Biochemist: The target is a lipid/polyisoprenoid-binding YceI-like domain-containing protein from Actinomycetes, possibly just one domain of it.

Target sequence: MTTLETLLHDPEMAGVWNLVPDRSAITFRIKNMWGLLTVRGRFTDFTGDGQLTGKGAVFGRVDIRAASLDTGIGRRDQHLRSPDFFDVERFEKISVVVTGLQPTKGKIADLRTDFTVKGVTAQLPLPVTILELDDGSIRITGETTLDRARFDLGWNRFGMIGRTATAAADVIFVRDSQ

Starting 68-residue minibinder: DVEIDENMTNEEIIEAYFKDLRKKGPSAKRFVKMLKDLKKKSPSAYEALKKYLIDYYPDQKEVHEWFQ

Modelled complex:
């Protein structure tokens, strides 16, 4: 029996779990110029919830306000918000929907997830580590690589921008108070 | 070698240099070499590329070192 199998079937863990934004981080990295340069950023405005059934099923949703991206450089942030990249005035939210979880070993699992970015939905692999913390909260960490062309994140001036981006999460969920 | 003619815009010249760099296999060393040739053959396109890279990546020391 894995620790995650025990958690997923524990009736005391069943219910709604809410993401705690001020204890969480959602970040990204874009490698440009064949890896010579890296754009690093975060999203500062996101919400989420999940549900554990106590019978092995997991559901979840994270909504990210695309305009909240922050790379620390205002001109770059303005460009990343534009139609050349996220086009945030047209596509206000990035969504991640979890419809399943497959424990693999120990505290590691593969999430079944649908990512919606710039109006395109695709299923991406999202391996995660899931930890129960001493205060009863759950910490989930993981990252995945996105093909930028698949999501039309594809301004590629002079061919110097890499094909992929990395999205990462380190998020805290707490049980909803009844 | 990159061919430049008088009718090319700065953007077209820069695109030609990056196309050549991609064919040769890009690296930091080859990019710096490319910048030296670009500066010699088209100072206007060089300055445009410099401005773009410094404006977009001001937080990365490599960019400032390339253009010092």
């Amino acid at each position: 029996m894995t620790t995650l199998e025990t958690l997923l079937h524990d009736p005391e863990m069943a219910g709604v779990w809410n993401l705690v934004p001020d204890r969480s981080a959602i970040t990204f990295r874009i490698k440009n110029m064949w890896g010579l340069l890296t754009v690093r950023g975060r999203f500062t405005d996101f919400t989420g919830d999940g549900q554990l059934t106590g019978k092995g099923a997991v559901f979840g949703r994270v909504d990210i306000r695309a305009a909240s991206l922050d790379t620390g450089i205002g001109r770059r942030d303005q460009h990343l918000r534009s139609p050349d990249f996220f086009d945030v005035e047209r596509f206000e939210k990035i969504s991640v929907v979890v419809t399943g979880l497959q424990p693999t070993k120990g505290k590691i699992a593969d999430l079944r997830t649908d990512f919606t970015v710039k109006g395109v939905t695709a299923q991406l692999p999202l391996p995660v580590t899931i930890l129960e913390l001493d205060d009863g909260s759950i910490r989930i960490t993981g990252e995945t690589t996105l093909d930028r062309a698949r999501f039309d994140l594809g301004w590629n001036r002079f061919g110097m921008i890499g094909r992929t981006a990395t999205a990462a999460a380190d998020v805290i969920f707490v049980r909803d108070s009844q | 070698d990159v061919e430049i003619d008088e009718n090319m815009t700065n953007e077209e010249i820069i695109e030609a240099y990056f196309k050549d760099l991609r064919k040769k296999g890009p690296s930091a060393k080859r990019f710096v070499k490319m910048l030296k040739d670009l500066k010699k053959k088209s100072p206007s396109a060089y300055e445009a590329l410099k401005k773009y890279l410094i404006d977009y990546y001001p937080d990365q020391k490599e960019v400032h070192e390339w253009f010092q």

Where does the binder sit?

Structural biologist: On a site combining the target's hydrophobic Met33, Trp34, Leu36, Leu37, Phe158 and Met160 with a more polar stretch around Arg75, Arg76 and His79. Every structure here is computed, and each substitution's effect is inferred from those predictions rather than measured.

Biochemist: The first round is P58A, in the binder's loop between helices 3 and 4. What happens?

Structural biologist: Predicted affinity rises, and this becomes the running best. Pro58 rests against the target's Ile73, which alanine only grazes. Elsewhere, binder Glu62 gains target Leu37, while binder Phe18 loses target Met33. Removing proline may let the loop settle differently.

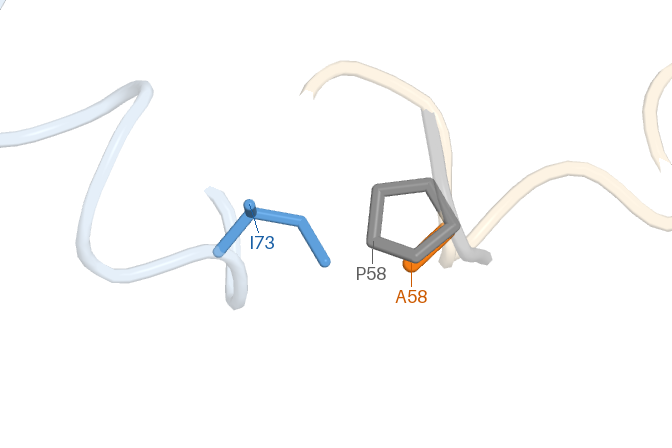
P58A beside target Ile73, with the old side chain gray, the new one orange and target residues blue. The close-ups each come from a single predicted structure, whose polar contacts are dashed; the discussion ignores those that don't recur across predictions.

Biochemist: What about L53M, in helix 3?

Structural biologist: Predicted binding is essentially unchanged, so leucine stays. Methionine keeps the contact with target Met33 and also reaches Met160, but binder Lys51 approaches the target's similarly charged Arg75, possibly offsetting that gain.

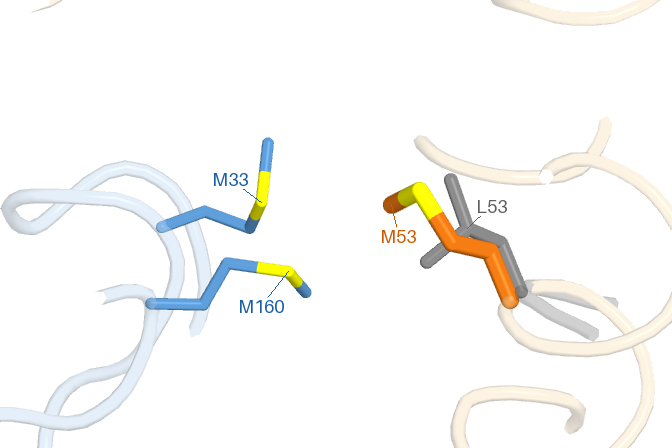
L53M with target Met33 and Met160.

Biochemist: And Q60D, in the loop before helix 4?

Structural biologist: It is a poorer predicted binder. Both residues touch target Leu37, but only glutamine hydrogen-bonds to the backbone of Thr38. Aspartate, shorter and lacking a side-chain donor, probably cannot replace that link.

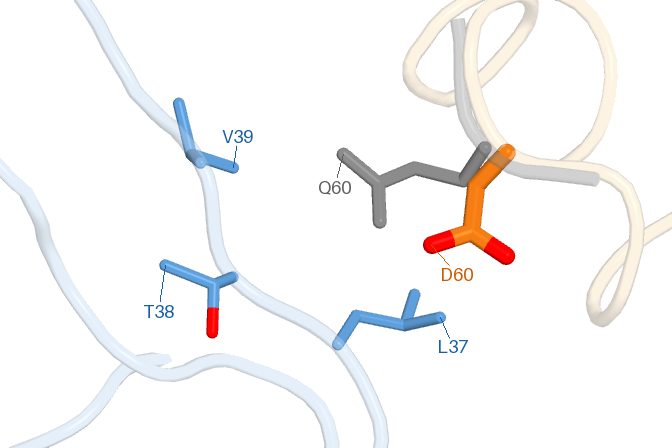
Q60D near target Leu37, Thr38 and Val39.

Biochemist: How does F18L fare in helix 1?

Structural biologist: It scores about level with the running best and is not kept. Leucine meets the same target residues as phenylalanine, Trp34, Phe158 and Met160, suggesting that this hydrophobic contact does not require a ring.

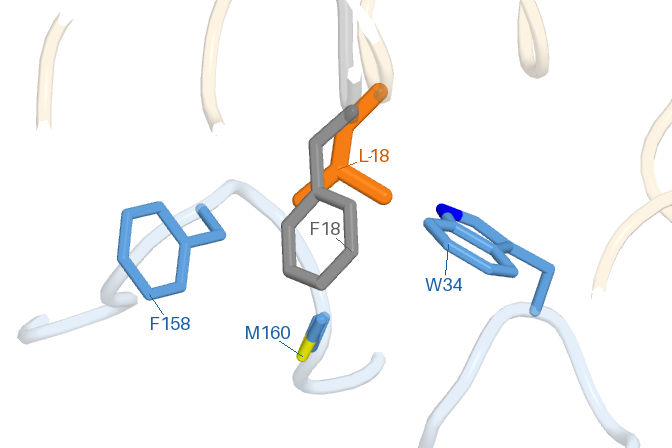
F18L among target Trp34, Phe158 and Met160.

Biochemist: What does S27L do, in the loop before helix 2?

Structural biologist: Predicted affinity falls. Serine only brushes target Leu36, whereas leucine lies against both Trp34 and Leu36. However, binder Arg22 loses its hydrogen bond to the backbone of target Phe158, so the added bulk may disturb a more valuable interaction.

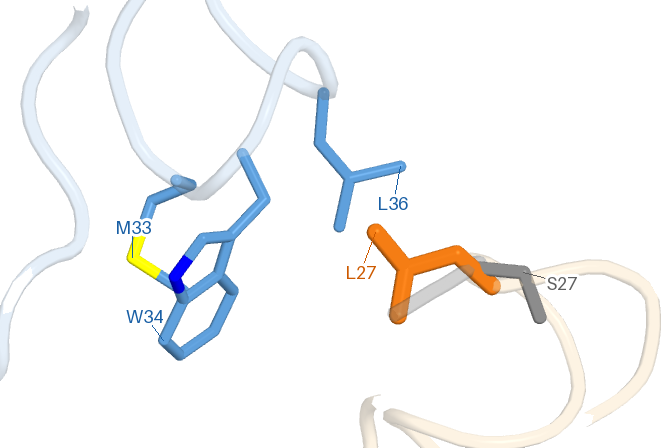
S27L beside target Met33, Trp34 and Leu36.

Biochemist: And F31K, in helix 2?

Structural biologist: That substitution is computed to be unfavorable. Phenylalanine covers target Met33 and Trp34; lysine touches Leu36 instead, and binder Arg22 again loses its hydrogen bond. A charged side chain probably suits this greasy patch poorly.

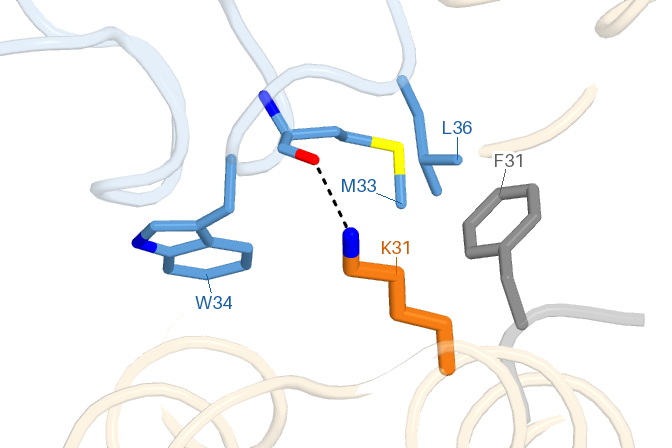
F31K with target Met33, Trp34 and Leu36.

Biochemist: Y52F removes a hydroxyl in helix 3. Does it matter?

Structural biologist: Predicted affinity hardly moves, and tyrosine stays. Its glancing contacts with target Trp155, Arg157 and Met160 give way to firmer contact with Met160 alone. The hydroxyl appears dispensable.

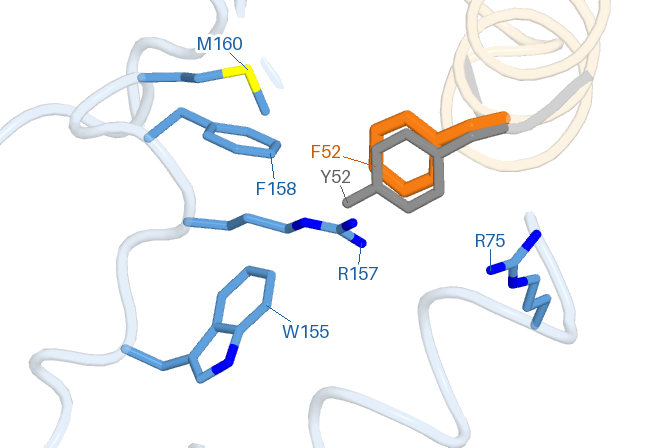
Y52F near target Trp155, Arg157 and Met160.

Biochemist: What comes of L21I, in helix 1?

Structural biologist: It is computed to be roughly neutral, so leucine remains. Either isomer leans on target Trp34, which seems to tolerate the different branching.

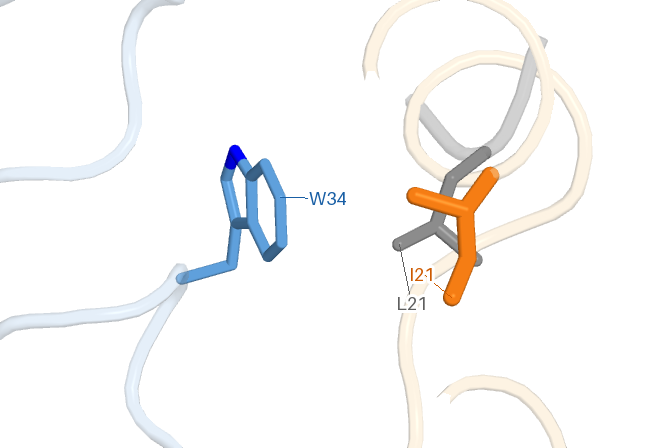
L21I beside target Trp34.

Biochemist: How about Y56S, in helix 3?

Structural biologist: Predicted binding is reduced. Tyrosine lies against target Arg76 and His79 and hydrogen-bonds to His79. Serine retains only the backbone hydrogen bond to Arg76, presumably being too short for the rest.

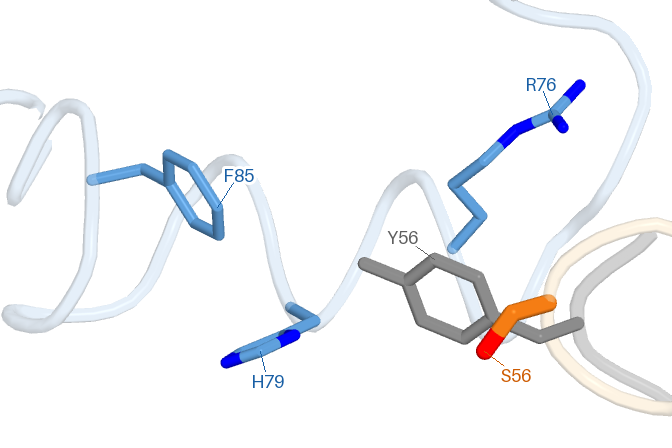
Y56S with target Arg76, His79 and Phe85.

Biochemist: And E62Y, in helix 4?

Structural biologist: It scores below the running best. Glutamate rests against target Leu37, while tyrosine finds no stable partner on the target. The ring may not fit where the flexible chain does.

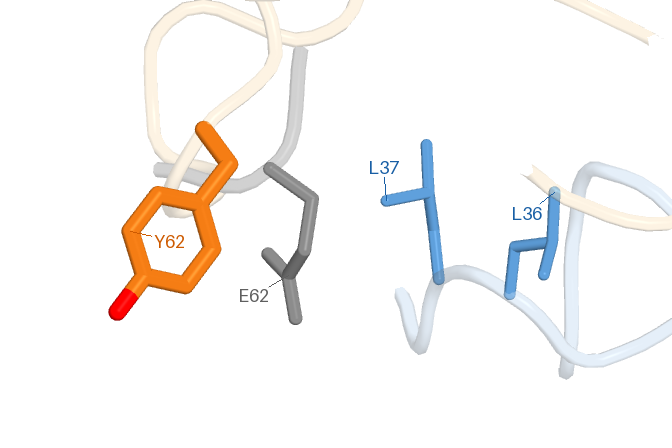
E62Y near target Leu36 and Leu37.

Biochemist: Back in helix 3, what does Y56L give?

Structural biologist: A poorer predicted binder. Leucine preserves both the packing and the backbone hydrogen bond with target Arg76, but loses His79. Serine loses it too, which suggests that tyrosine's reach to this histidine matters.

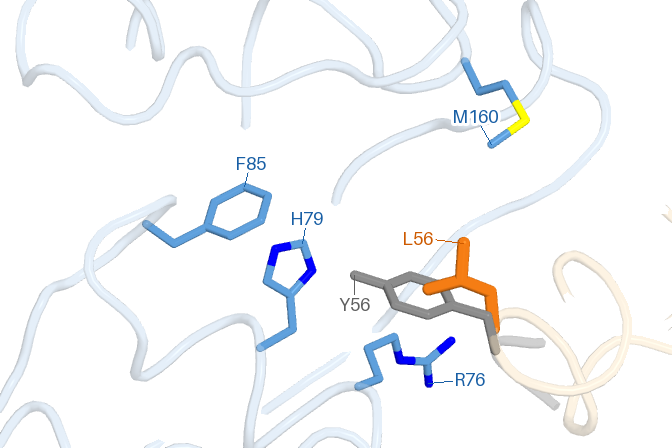
Y56L among target Arg76, His79, Phe85 and Met160.

Biochemist: And Y52I, a turn earlier?

Structural biologist: Predicted affinity drops. Isoleucine contacts target Arg157 but gives up tyrosine's light touches on Trp155 and Met160. Since phenylalanine is tolerated, a flat ring may fit better than a branched chain.

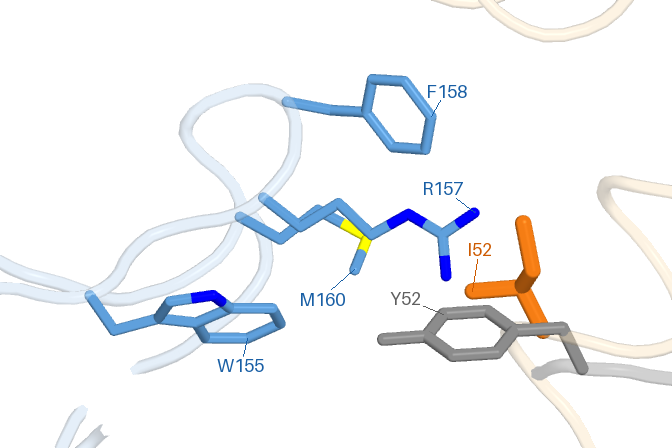
Y52I beside target Trp155, Arg157, Phe158 and Met160.

Biochemist: This round is F18W, in helix 1. What is the result?

Structural biologist: It is computed to be unfavorable. Tryptophan still meets target Trp34, Phe158 and Met160, but binder Ile14 loses Phe158, and binder Arg22 loses both Trp34 and its hydrogen bond. The larger ring probably displaces its neighbors.

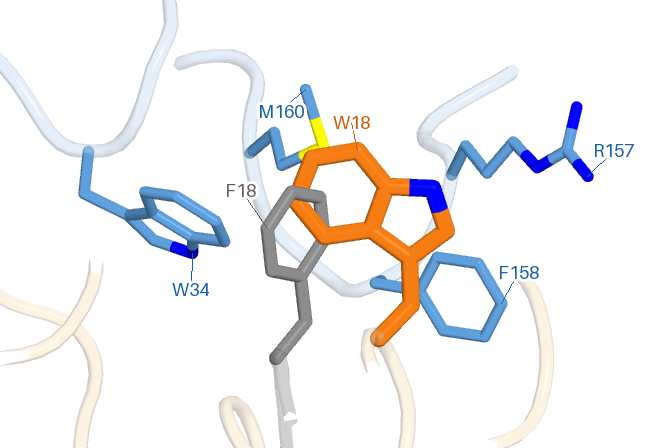
F18W with target Trp34, Arg157, Phe158 and Met160.

Biochemist: What about D59F, in the loop after helix 3?

Structural biologist: Predicted affinity falls sharply. Aspartate sits against target Ile73 and forms a salt bridge with Arg76. Phenylalanine cannot pair with that charge and holds no lasting target contact, so the loop likely loses an anchor.

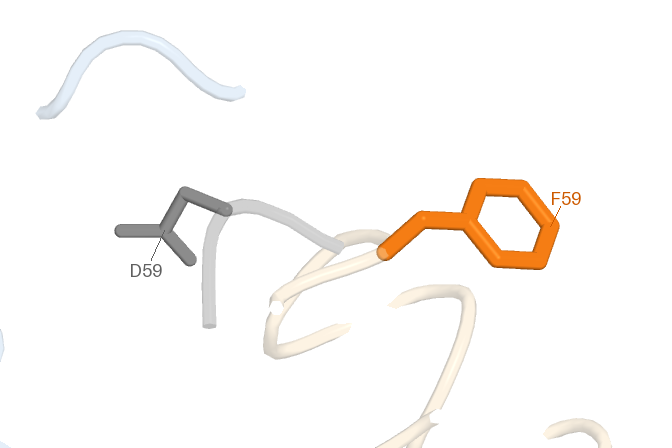
D59F, with the old binder overlaid on the new pose and no target residue close enough to draw.

Biochemist: And D59N at the same position?

Structural biologist: Predicted binding is reduced, though less severely. Asparagine keeps target Ile73 and adds a hydrogen bond to the backbone of Thr71, but lacks the salt bridge. With the shape so similar, negative charge appears to be what is missing.

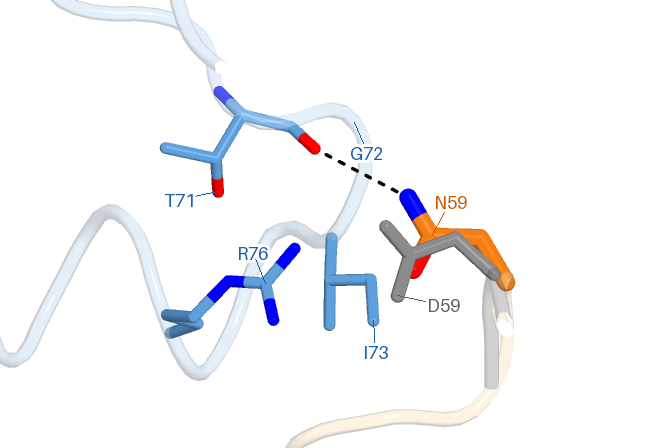
D59N near target Thr71, Gly72, Ile73 and Arg76.

Biochemist: How does A28S fare in helix 2?

Structural biologist: It is a better predicted binder, and joins P58A in the running best. Alanine and serine both merely skim target Leu36, so the contacts do not explain the gain.

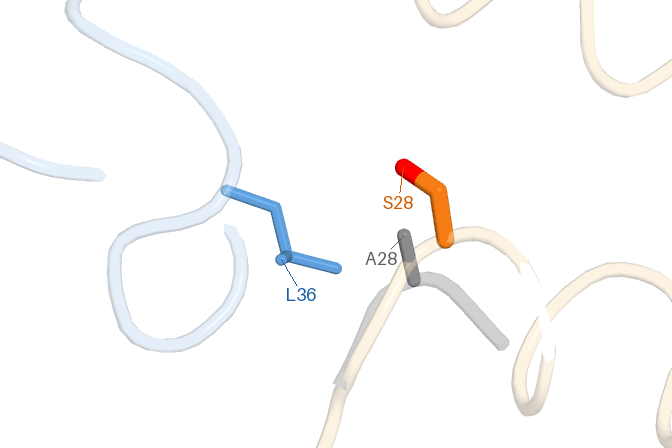
A28S beside target Leu36.

Biochemist: On that background, what does the loop substitution Q60G do?

Structural biologist: It scores below the running best, so glutamine stays. Glycine scarcely reaches target Leu37 and, like aspartate, loses the hydrogen bond to Thr38, again suggesting that this bond matters.

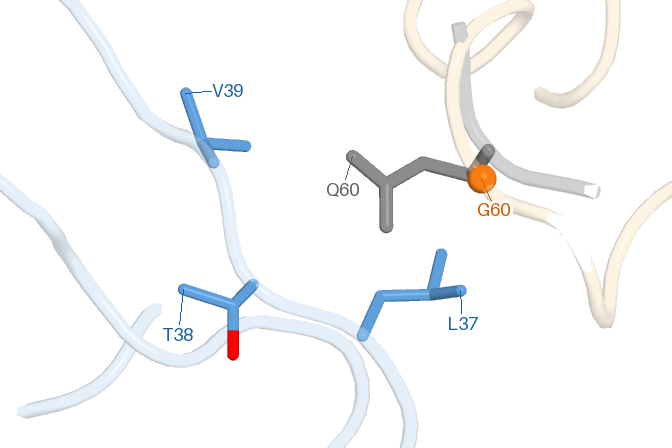
Q60G with target Leu37, Thr38 and Val39.

Biochemist: Which design is best overall?

Structural biologist: The one carrying A28S and P58A. It is a far better predicted binder than the start, with a confidently modelled interface.

Final sequence: DVEIDENMTNEEIIEAYFKDLRKKGPSSKRFVKMLKDLKKKSPSAYEALKKYLIDYYADQKEVHEWFQ

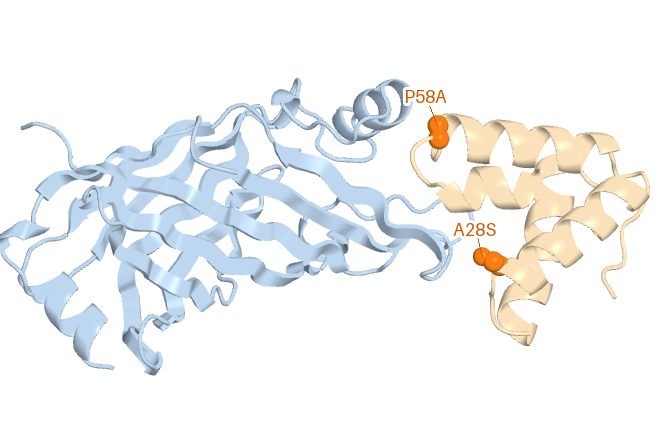
The final complex, with the target pale blue, the binder pale orange and the A28S and P58A side chains as orange spheres.

Biochemist: So what does this target want from a binder?

Structural biologist: The predictions favor a hydrophobic face alongside specific polar anchors. On the binder, Phe18, Leu21 and Phe31 cover the target's Met33, Trp34, Phe158 and Met160. Position 18 accepts phenylalanine or leucine, 21 leucine or isoleucine, and nearby 52 tyrosine or phenylalanine.

The favored anchors are Asp59 for target Arg76, Tyr56 for target His79 and Gln60 for the target backbone at Thr38. Binder Arg22, Tyr57, Val63 and Trp66 also line the interface, though no round varies them. At the edges, the predictions prefer serine at 28 and alanine at 58.

They disfavor removing those anchors, especially Asp59, or placing lysine at 31, tryptophan at 18, leucine at 27, isoleucine at 52 or tyrosine at 62.